An exposed β-strand and a neighbouring stretch of aliphatic side chains pose two different problems of recognition: backbone hydrogen bonds depend on geometry, and nonpolar packing depends on shape. The site considered here, on an SMP-30/gluconolactonase/LRE-like region-containing protein from Streptomyces, presents both, along with loops and charged residues.

Target sequence: MEAAPGGTPRRVAALPTDGLPNGLALDPAGSTLYVADSSKSTVWAVPASGGKATAWLTDPALSPDPSVPFGANGLRFHRGAVWVSNSAQGTLLRIPVTATGARAGSTP

Starting nanobody: QVQLQESGGGLVQAGGSLRLSCAASGSSSIVLLTGWYRQAPGKQRELLASITSDGNIFYADSVKDRFTISRDNAKNTVYLQINSLKPEDTAVYYCNSIELDSEGEIYVYWGQGTQVTVSS

Predicted starting complex, target first:
Amino acid sequence: MEAAPGGTPRRVAALPTDGLPNGLALDPAGSTLYVADSSKSTVWAVPASGGKATAWLTDPALSPDPSVPFGANGLRFHRGAVWVSNSAQGTLLRIPVTATGARAGSTP
Amino acid sequence: QVQLQESGGGLVQAGGSLRLSCAASGSSSIVLLTGWYRQAPGKQRELLASITSDGNIFYADSVKDRFTISRDNAKNTVYLQINSLKPEDTAVYYCNSIELDSEGEIYVYWGQGTQVTVSS
């Protein structure tokens, strides 16, 4: 639960210190920010008004390639899904999303 | 530590406009999202608009044709232009930001708020 406006800054999440966020997408309702963390093969879900961030998806297809410094590096909402590109692996994931923003299931 | 300060509120006649500013200071943090909210007395705080670090923008339906969010990265400031104001827009307006620090921690900061009062 986010603190009252104007209060002391509140820590609500911690990404691993070696995470590198490359892509961002805001859900259509503006309530959740999805953050691609290519070094951890993870898309984080961060509540826009505050609250605990969660590892929304962790998948090897998001991993960096050892020969390229980036993994997952693009993130967009499109046609009811979050799309995550990983140019290092040449992959594109489609992750369907329910109307409430929950992951409906992931498919490569 | 990031400090957020809203400014630009005040008293305005119906039909008028104001430009609210959300200035951030004090950190090497990466701003992931800046949002504008308002809260009228006795009502829940509502999200009005937000902008991501890569320029994606959200507007609530109630304001999408009258309010415009923008960012000036050189000044580390996010603006909300609020046009065609109505008495029902009277509220305290707050900004927040979601930020990533150099240690990988995510913080949410809120400003103190700026009062907007719209007279009929």
């Amino acid at each position: 639960m986010e603190a009252a406006p104007g209060g002391t800054p509140r820590r609500v999440a911690a990404l691993p210190t070696d995470g590198l966020p490359n892509g961002l997408a805001l859900d259509p309702a503006g309530s959740t920010l999805y953050v691609a963390d290519s070094s951890k093969s993870t898309v984080w879900a961060v509540p826009a008004s505050g609250g605990k961030a969660t590892a929304w998806l962790t998948d090897p297809a998001l991993s960096p390639d050892p020969s390229v410094p980036f993994g997952a590096n693009g993130l967009r909402f499109h046609r009811g899904a979050v799309w995550v590109s990983n140019s290092a692996q040449g992959t594109l994931l489609r992750i369907p999303v329910t109307a409430t923003g929950a992951r409906a299931g992931s498919t490569p | 530590q990031v400090q957020l300060q809203e400014s630009g509120g005040g008293l305005v006649q119906a039909g008028g406009s104001l430009r609210l500013s959300c200035a951030a200071s004090g950190s090497s943090s990466i701003v992931l999202l800046t949002g504008w909210y308002r809260q009228a007395p006795g009502k829940q705080r509502e999200l009005l608009a937000s902008i991501t670090s890569d320029g994606n923008i959200f507007y609530a339906d109630s304001v999408k044709d009258r309010f415009t969010i923008s960012r000036d990265n050189a000044k580390n400031t996010v603006y909300l232009q609020i046009n065609s104001l109505k008495p029902e827009d009277t509220a305290v307006y707050y900004c927040n930001s979601i930020e990533l620090d150099s240690e990988g921690e995510i913080y949410v900061y809120w400003g103190q708020g700026t009062q907007v009062t719209v007279s009929s």

The structures and binding outcomes that follow all come from computation, and none has been measured. Residues are numbered sequentially along each chain, without an antibody numbering scheme.

In the starting model, the nanobody's CDR3 pairs its backbone with the target segment from Arg10 to Leu15, while CDR1, CDR2 and the framework meet the surrounding surface. Each mutant is made from, and compared with, the best design so far, called the parent sequence.

The first mutant, G104L+Y107L, alters CDR3, where Gly104 forms a backbone hydrogen bond with target Leu15 and Tyr107 rests against target Arg11. With these mutations in place, the target is predicted to be engaged less well than by the parent sequence, which is retained. No reliable binding mode emerges. Leucine may disfavor a backbone conformation open to glycine, but the loss of the aromatic ring could also be responsible.

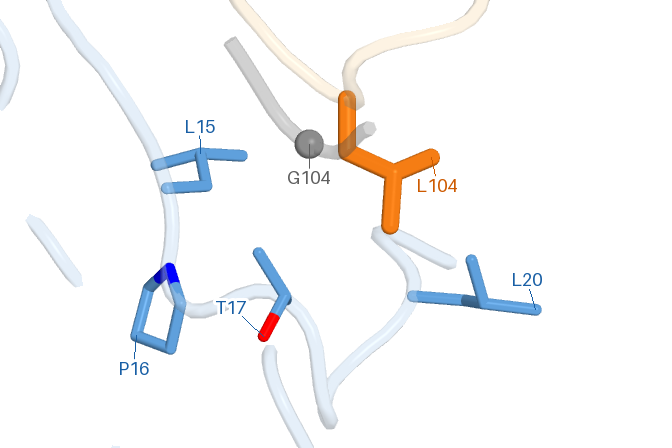
G104L is shown near target Leu15, Pro16, Thr17 and Leu20, with the old residue in gray, the new side chain in orange and the target residues in blue. Throughout, dashed lines are the polar contacts of just the one model drawn; a bond that most other predictions lack is treated as absent in the text.

E103R reverses the charge of a CDR3 residue that only grazes target Leu15 and Thr17. In predicted binding, the mutant ties with the parent sequence, and glutamate stays. Arginine makes the same marginal contacts, suggesting that charge matters little here.

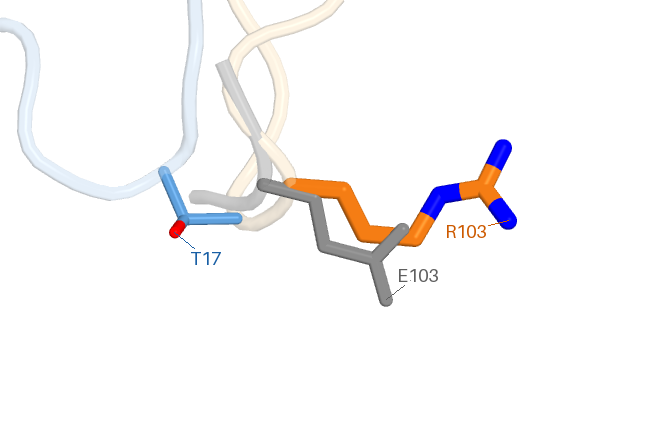
E103R is shown beside target Thr17.

N56S+V108P replaces CDR2 Asn56, which brushes target Leu24 and Arg76, and CDR3 Val108, which pairs with the backbone of target Arg10 and touches target Val12 and Gly50. As a result, computed affinity decreases, and neither mutation is kept. The mutant cannot be placed with confidence. Proline lacks an amide hydrogen and could disrupt strand pairing, although its effect is not separated from that of the serine.

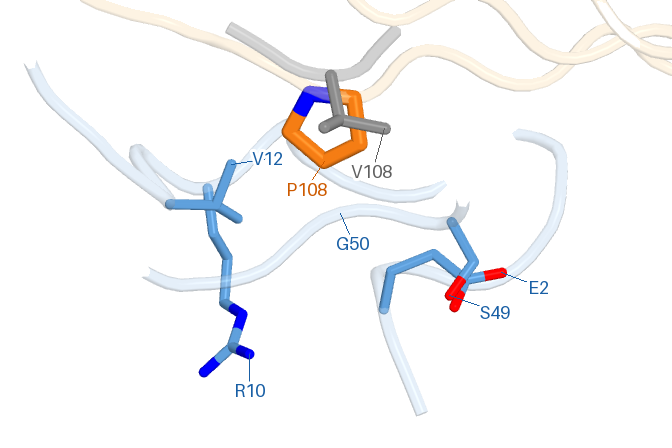
V108P is shown with target Glu2, Arg10, Val12, Ser49 and Gly50.

L33Q puts an amide in CDR1, where the binder's Leu33 lies against target Leu26 and Ala48. Following this mutation, modelled binding is reduced, so leucine remains. The new arrangement is uncertain, but glutamine would plausibly have to shed water against nonpolar neighbours that offer little in return.

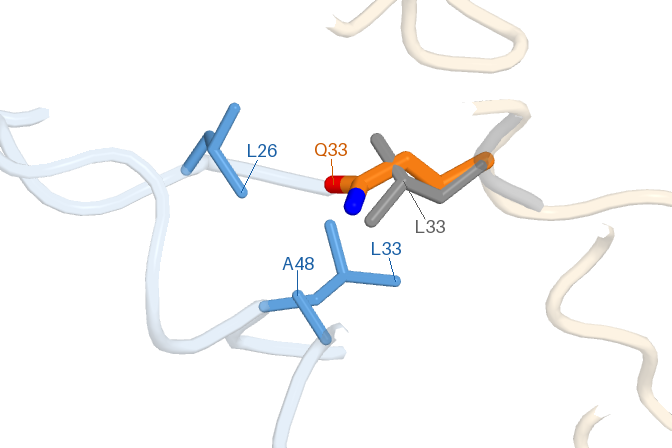
L33Q is laid onto the parent's pose, near target Leu26, Leu33 and Ala48.

F58G+I106L removes the CDR2 ring that covers target Pro28, Ala29 and Gly30. It also reshapes CDR3 Ile106, which hydrogen-bonds to the target backbone at Val12 and Ala13 and nestles among these residues, Leu15 and Val46. The prediction, in short, is worse binding, and the pair is discarded. No dependable structure is available to distinguish lost aromatic packing from a poorly fitting leucine.

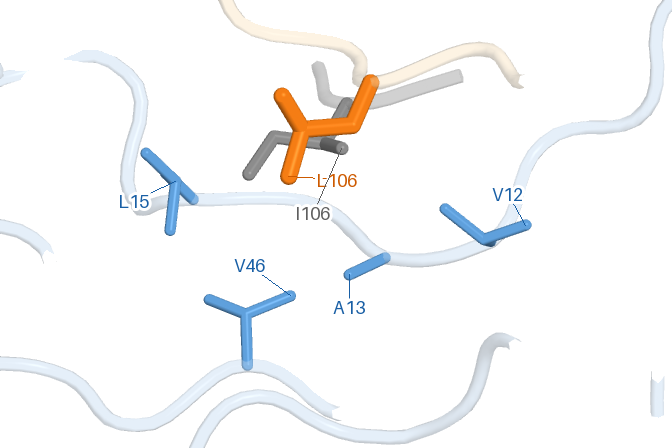
I106L is shown among target Val12, Ala13, Leu15 and Val46.

L32R changes a CDR1 leucine that contacts the target's Leu33. Owing to this mutation, the modelled complex strengthens, and the mutant becomes the parent sequence. Arg32 hydrogen-bonds to the backbone of target Asn22 and lies along target Leu24, probably profiting from a polar tip on an aliphatic stem. The nanobody also shifts: its Leu33 gains target Leu24 and Ala25, and its Leu47 reaches target Leu26. Binder Asn96 loses its hydrogen bond to target Ala48, and binder Ile98 leaves target Val46 and Ala48.

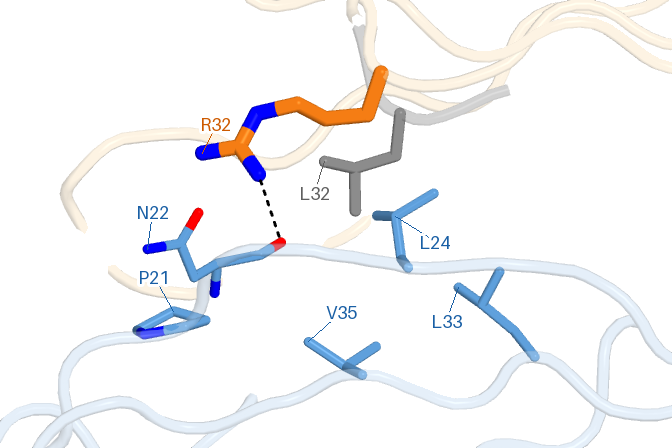
L32R is shown with target Pro21, Asn22, Leu24, Leu33 and Val35.

F58E+Y109W exchanges the binder's Phe58, now resting on target Pro28, and CDR3 Tyr109, which sits on target Pro9. With both in place, the target is predicted to be engaged better, and both are carried forward. Glu58 forms a salt bridge with target Arg76 and a hydrogen bond with target His78, while Trp109 keeps the proline contact. Charge complementarity, a broader ring, or both may account for the gain.

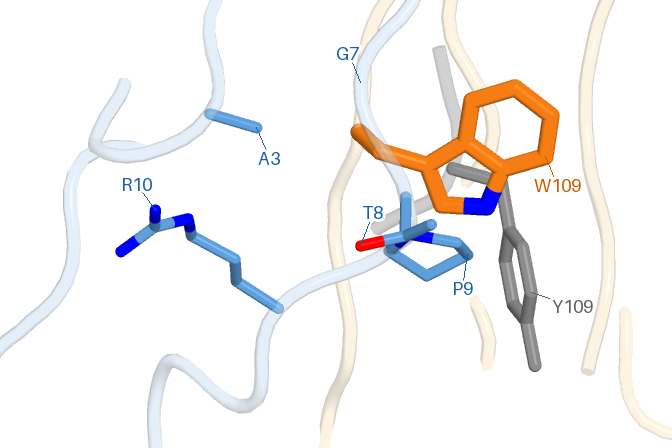
Y109W is shown with target Ala3, Gly7, Thr8, Pro9 and Arg10.

N96V+I98D alters CDR3 at Asn96, now without a steady partner, and Ile98, which contacts target Leu26 and Leu33. In computed binding, the advantage goes to the parent sequence by a wide margin. The mutant has no well-defined placement. A carboxylate pressed against leucines is a likely liability, although the valine may contribute.

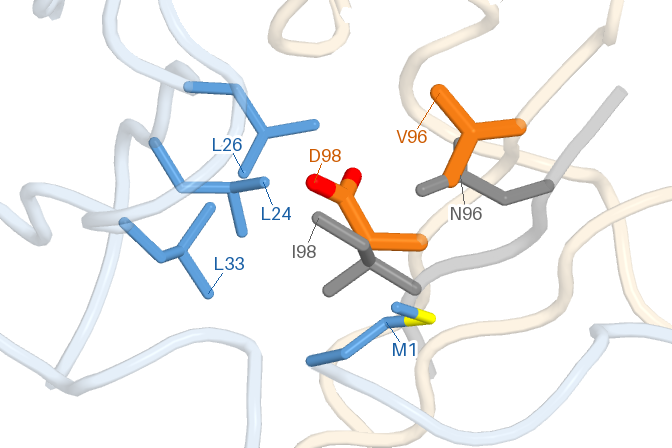
N96V+I98D is shown near target Met1, Leu24, Leu26 and Leu33.

I106L+W109Y restores tyrosine over target Pro9 and replaces the isoleucine now surrounded by target Val12, Leu15, Leu33 and Val46. Predicted affinity decreases as a result, and the parent sequence stands. Tyr109 still meets the proline. Leu106 preserves the backbone hydrogen bonds but trades packing against target Val12 for Ala13. These modest differences do not establish which mutation causes the loss.

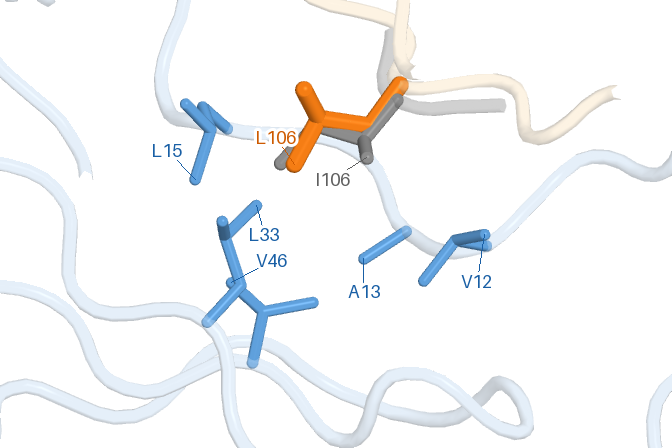
I106L is shown with target Val12, Ala13, Leu15, Leu33 and Val46.

I106Y introduces a phenol ring where the binder's isoleucine meets that same aliphatic cluster. Following this change, computed binding is greatly reduced, and the mutation is dropped. No convincing complex emerges, perhaps because tyrosine is too large to fit while the backbones remain paired.

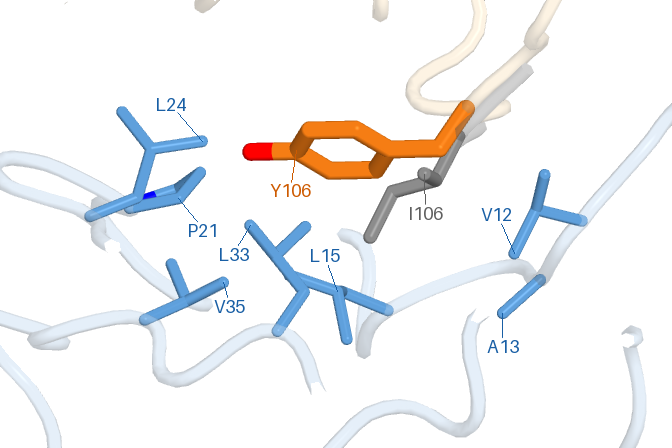
I106Y is shown amid target residues including Val12, Leu15, Leu33 and Val35.

L100I moves the branch point of a CDR3 side chain that leans on target Pro21. In brief, better binding is expected, and this mutant becomes the parent sequence. Ile100 keeps the proline contact and adds target Val35, although binder Tyr107 loses contact with target Arg10. Since size and polarity hardly change, a closer fit is the likely explanation.

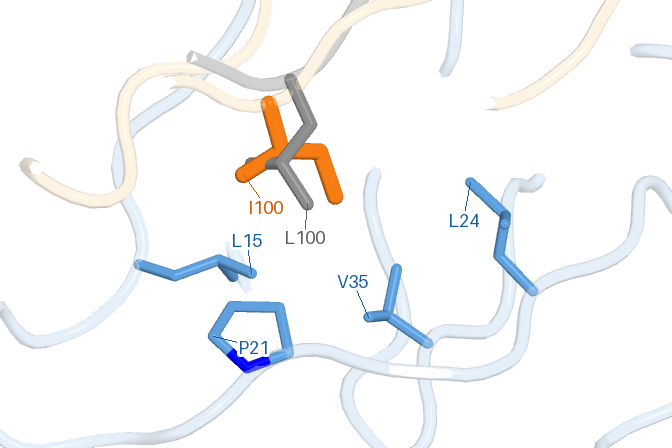
L100I is shown with target Leu15, Pro21, Leu24 and Val35.

I106L is next made alone, replacing an isoleucine that touches target Val12, Ala13, Leu15, Leu33 and Val46. Owing to this mutation, the predicted complex weakens greatly, so isoleucine is retained. The backbone hydrogen bonds survive, but packing against target Leu15 and Val46 disappears. New framework contacts, binder Tyr37 with target Gly30 and a salt bridge from binder Arg45 to target Glu2, do not compensate. The cluster appears to recognize shape as well as hydrophobicity, and isoleucine's β-branch may also favor the extended backbone.

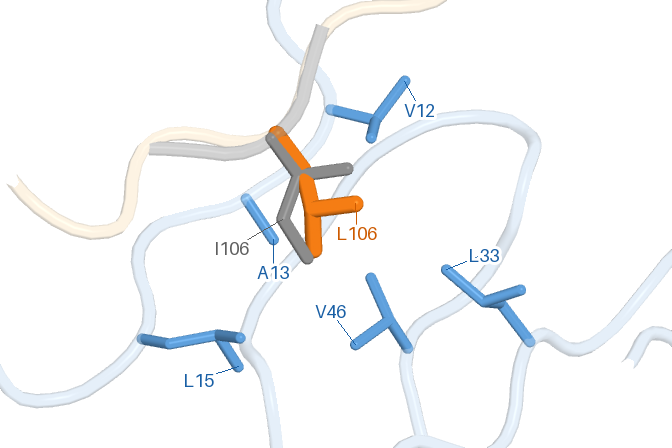
The single mutation I106L is shown among target Val12, Ala13, Leu15, Leu33 and Val46.

I106Q offers those same nonpolar target residues a flexible amide in place of isoleucine. The comparison of predicted binding strongly favors the parent sequence, which is kept. The mutant's orientation is unresolved, but glutamine presumably loses the branched fit and adds the cost of burying a polar group.

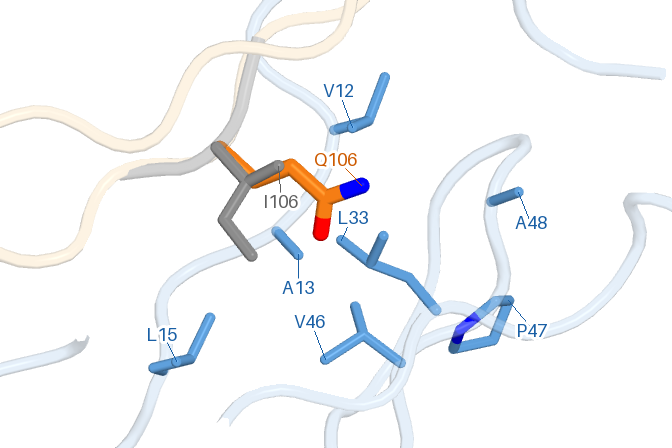
I106Q is shown with target residues including Val12, Leu15, Leu33 and Val46.

L33D places a charge in CDR1, where the binder's leucine now contacts target Ala25 and Leu26. As a result, modelled affinity falls, and the mutation is set aside. Aspartate merely skims target Leu24, and binder Arg32, Asn56 and Ile106 lose packing, although binder Leu4 and Tyr37 gain contacts elsewhere. Together with L33Q, this suggests that the position needs a nonpolar side chain.

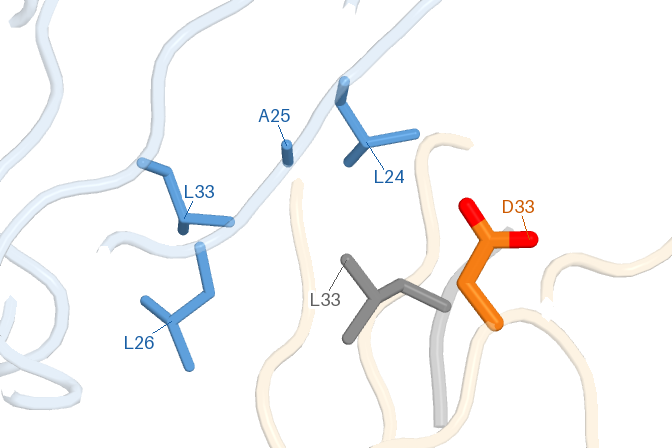
L33D is shown with target Leu24, Ala25, Leu26 and Leu33.

N56D converts a CDR2 amide, now lying against target Arg76, into a carboxylate. Following the mutation, predicted binding is reduced, and asparagine stays. Despite the nearby positive charge, Asp56 finds no steady partner, and new contacts from binder Tyr37 and Leu47 to target Gly30 and Pro28 do not make up for it. The contacts leave the cause unclear, though repulsion from the binder's own Glu58 is possible.

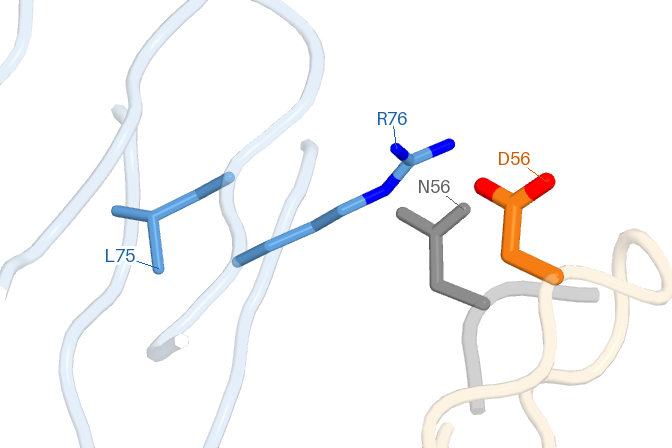
N56D is shown beside target Leu75 and Arg76.

I98Y enlarges a CDR3 residue whose packing is now confined to the target's Leu33. With tyrosine in place, the target is predicted to be engaged better than by the parent sequence, and the mutation is adopted. Tyr98 spans target Val12, Leu26 and Leu33 and hydrogen-bonds to the backbone of target Ala48. The bond from binder Glu58 to target His78, which had lapsed, also returns. The ring probably fills space that isoleucine left open, while bringing its hydroxyl within reach of a polar partner.

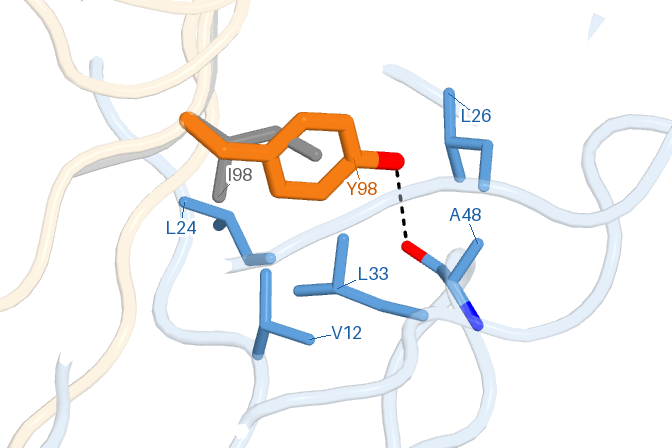
I98Y is shown with target Val12, Leu24, Leu26, Leu33 and Ala48.

The best design overall carries L32R+F58E+I98Y+L100I+Y109W. It is predicted to bind far better than the starting nanobody, and its interface is modelled with moderate confidence.

Final sequence: QVQLQESGGGLVQAGGSLRLSCAASGSSSIVRLTGWYRQAPGKQRELLASITSDGNIEYADSVKDRFTISRDNAKNTVYLQINSLKPEDTAVYYCNSYEIDSEGEIYVWWGQGTQVTVSS

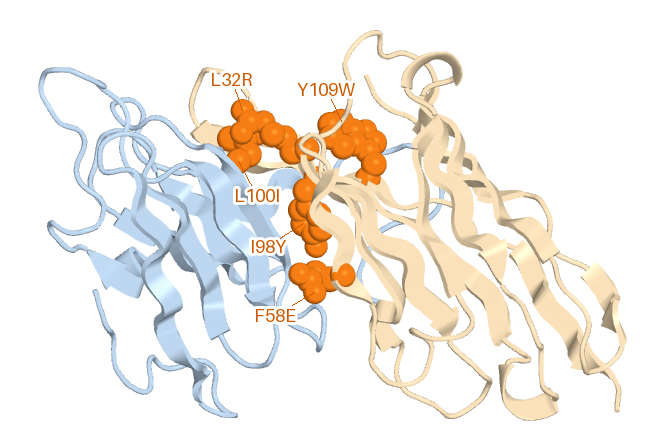
The whole final complex is shown with the target in pale blue, the binder in pale orange and the side chains that differ from the start as orange spheres.

The predictions favor a binder whose CDR3 pairs with the target's Arg10 to Leu15 segment through the backbones of Gly104, Ile106 and Val108, with binder Glu105 forming a salt bridge to target Arg11. Against the aliphatic surface they favor isoleucine at binder positions 100 and 106, tyrosine at 98 and leucine at 33. Charged residues suit positions with a definite partner: binder Arg32 reaches the target backbone at Pro21 and Asn22, and binder Glu58 meets target Arg76 and His78. That glutamate is supported only jointly with Trp109, which covers target Gly7 and Pro9.

The same predictions argue against glutamine or aspartate at binder position 33, aspartate at 56 and, most strongly, leucine, tyrosine or glutamine at 106. Aspartate at 98, leucine at 104 or 107 and proline at 108 are also suspect, although the evidence against them comes only from double mutants.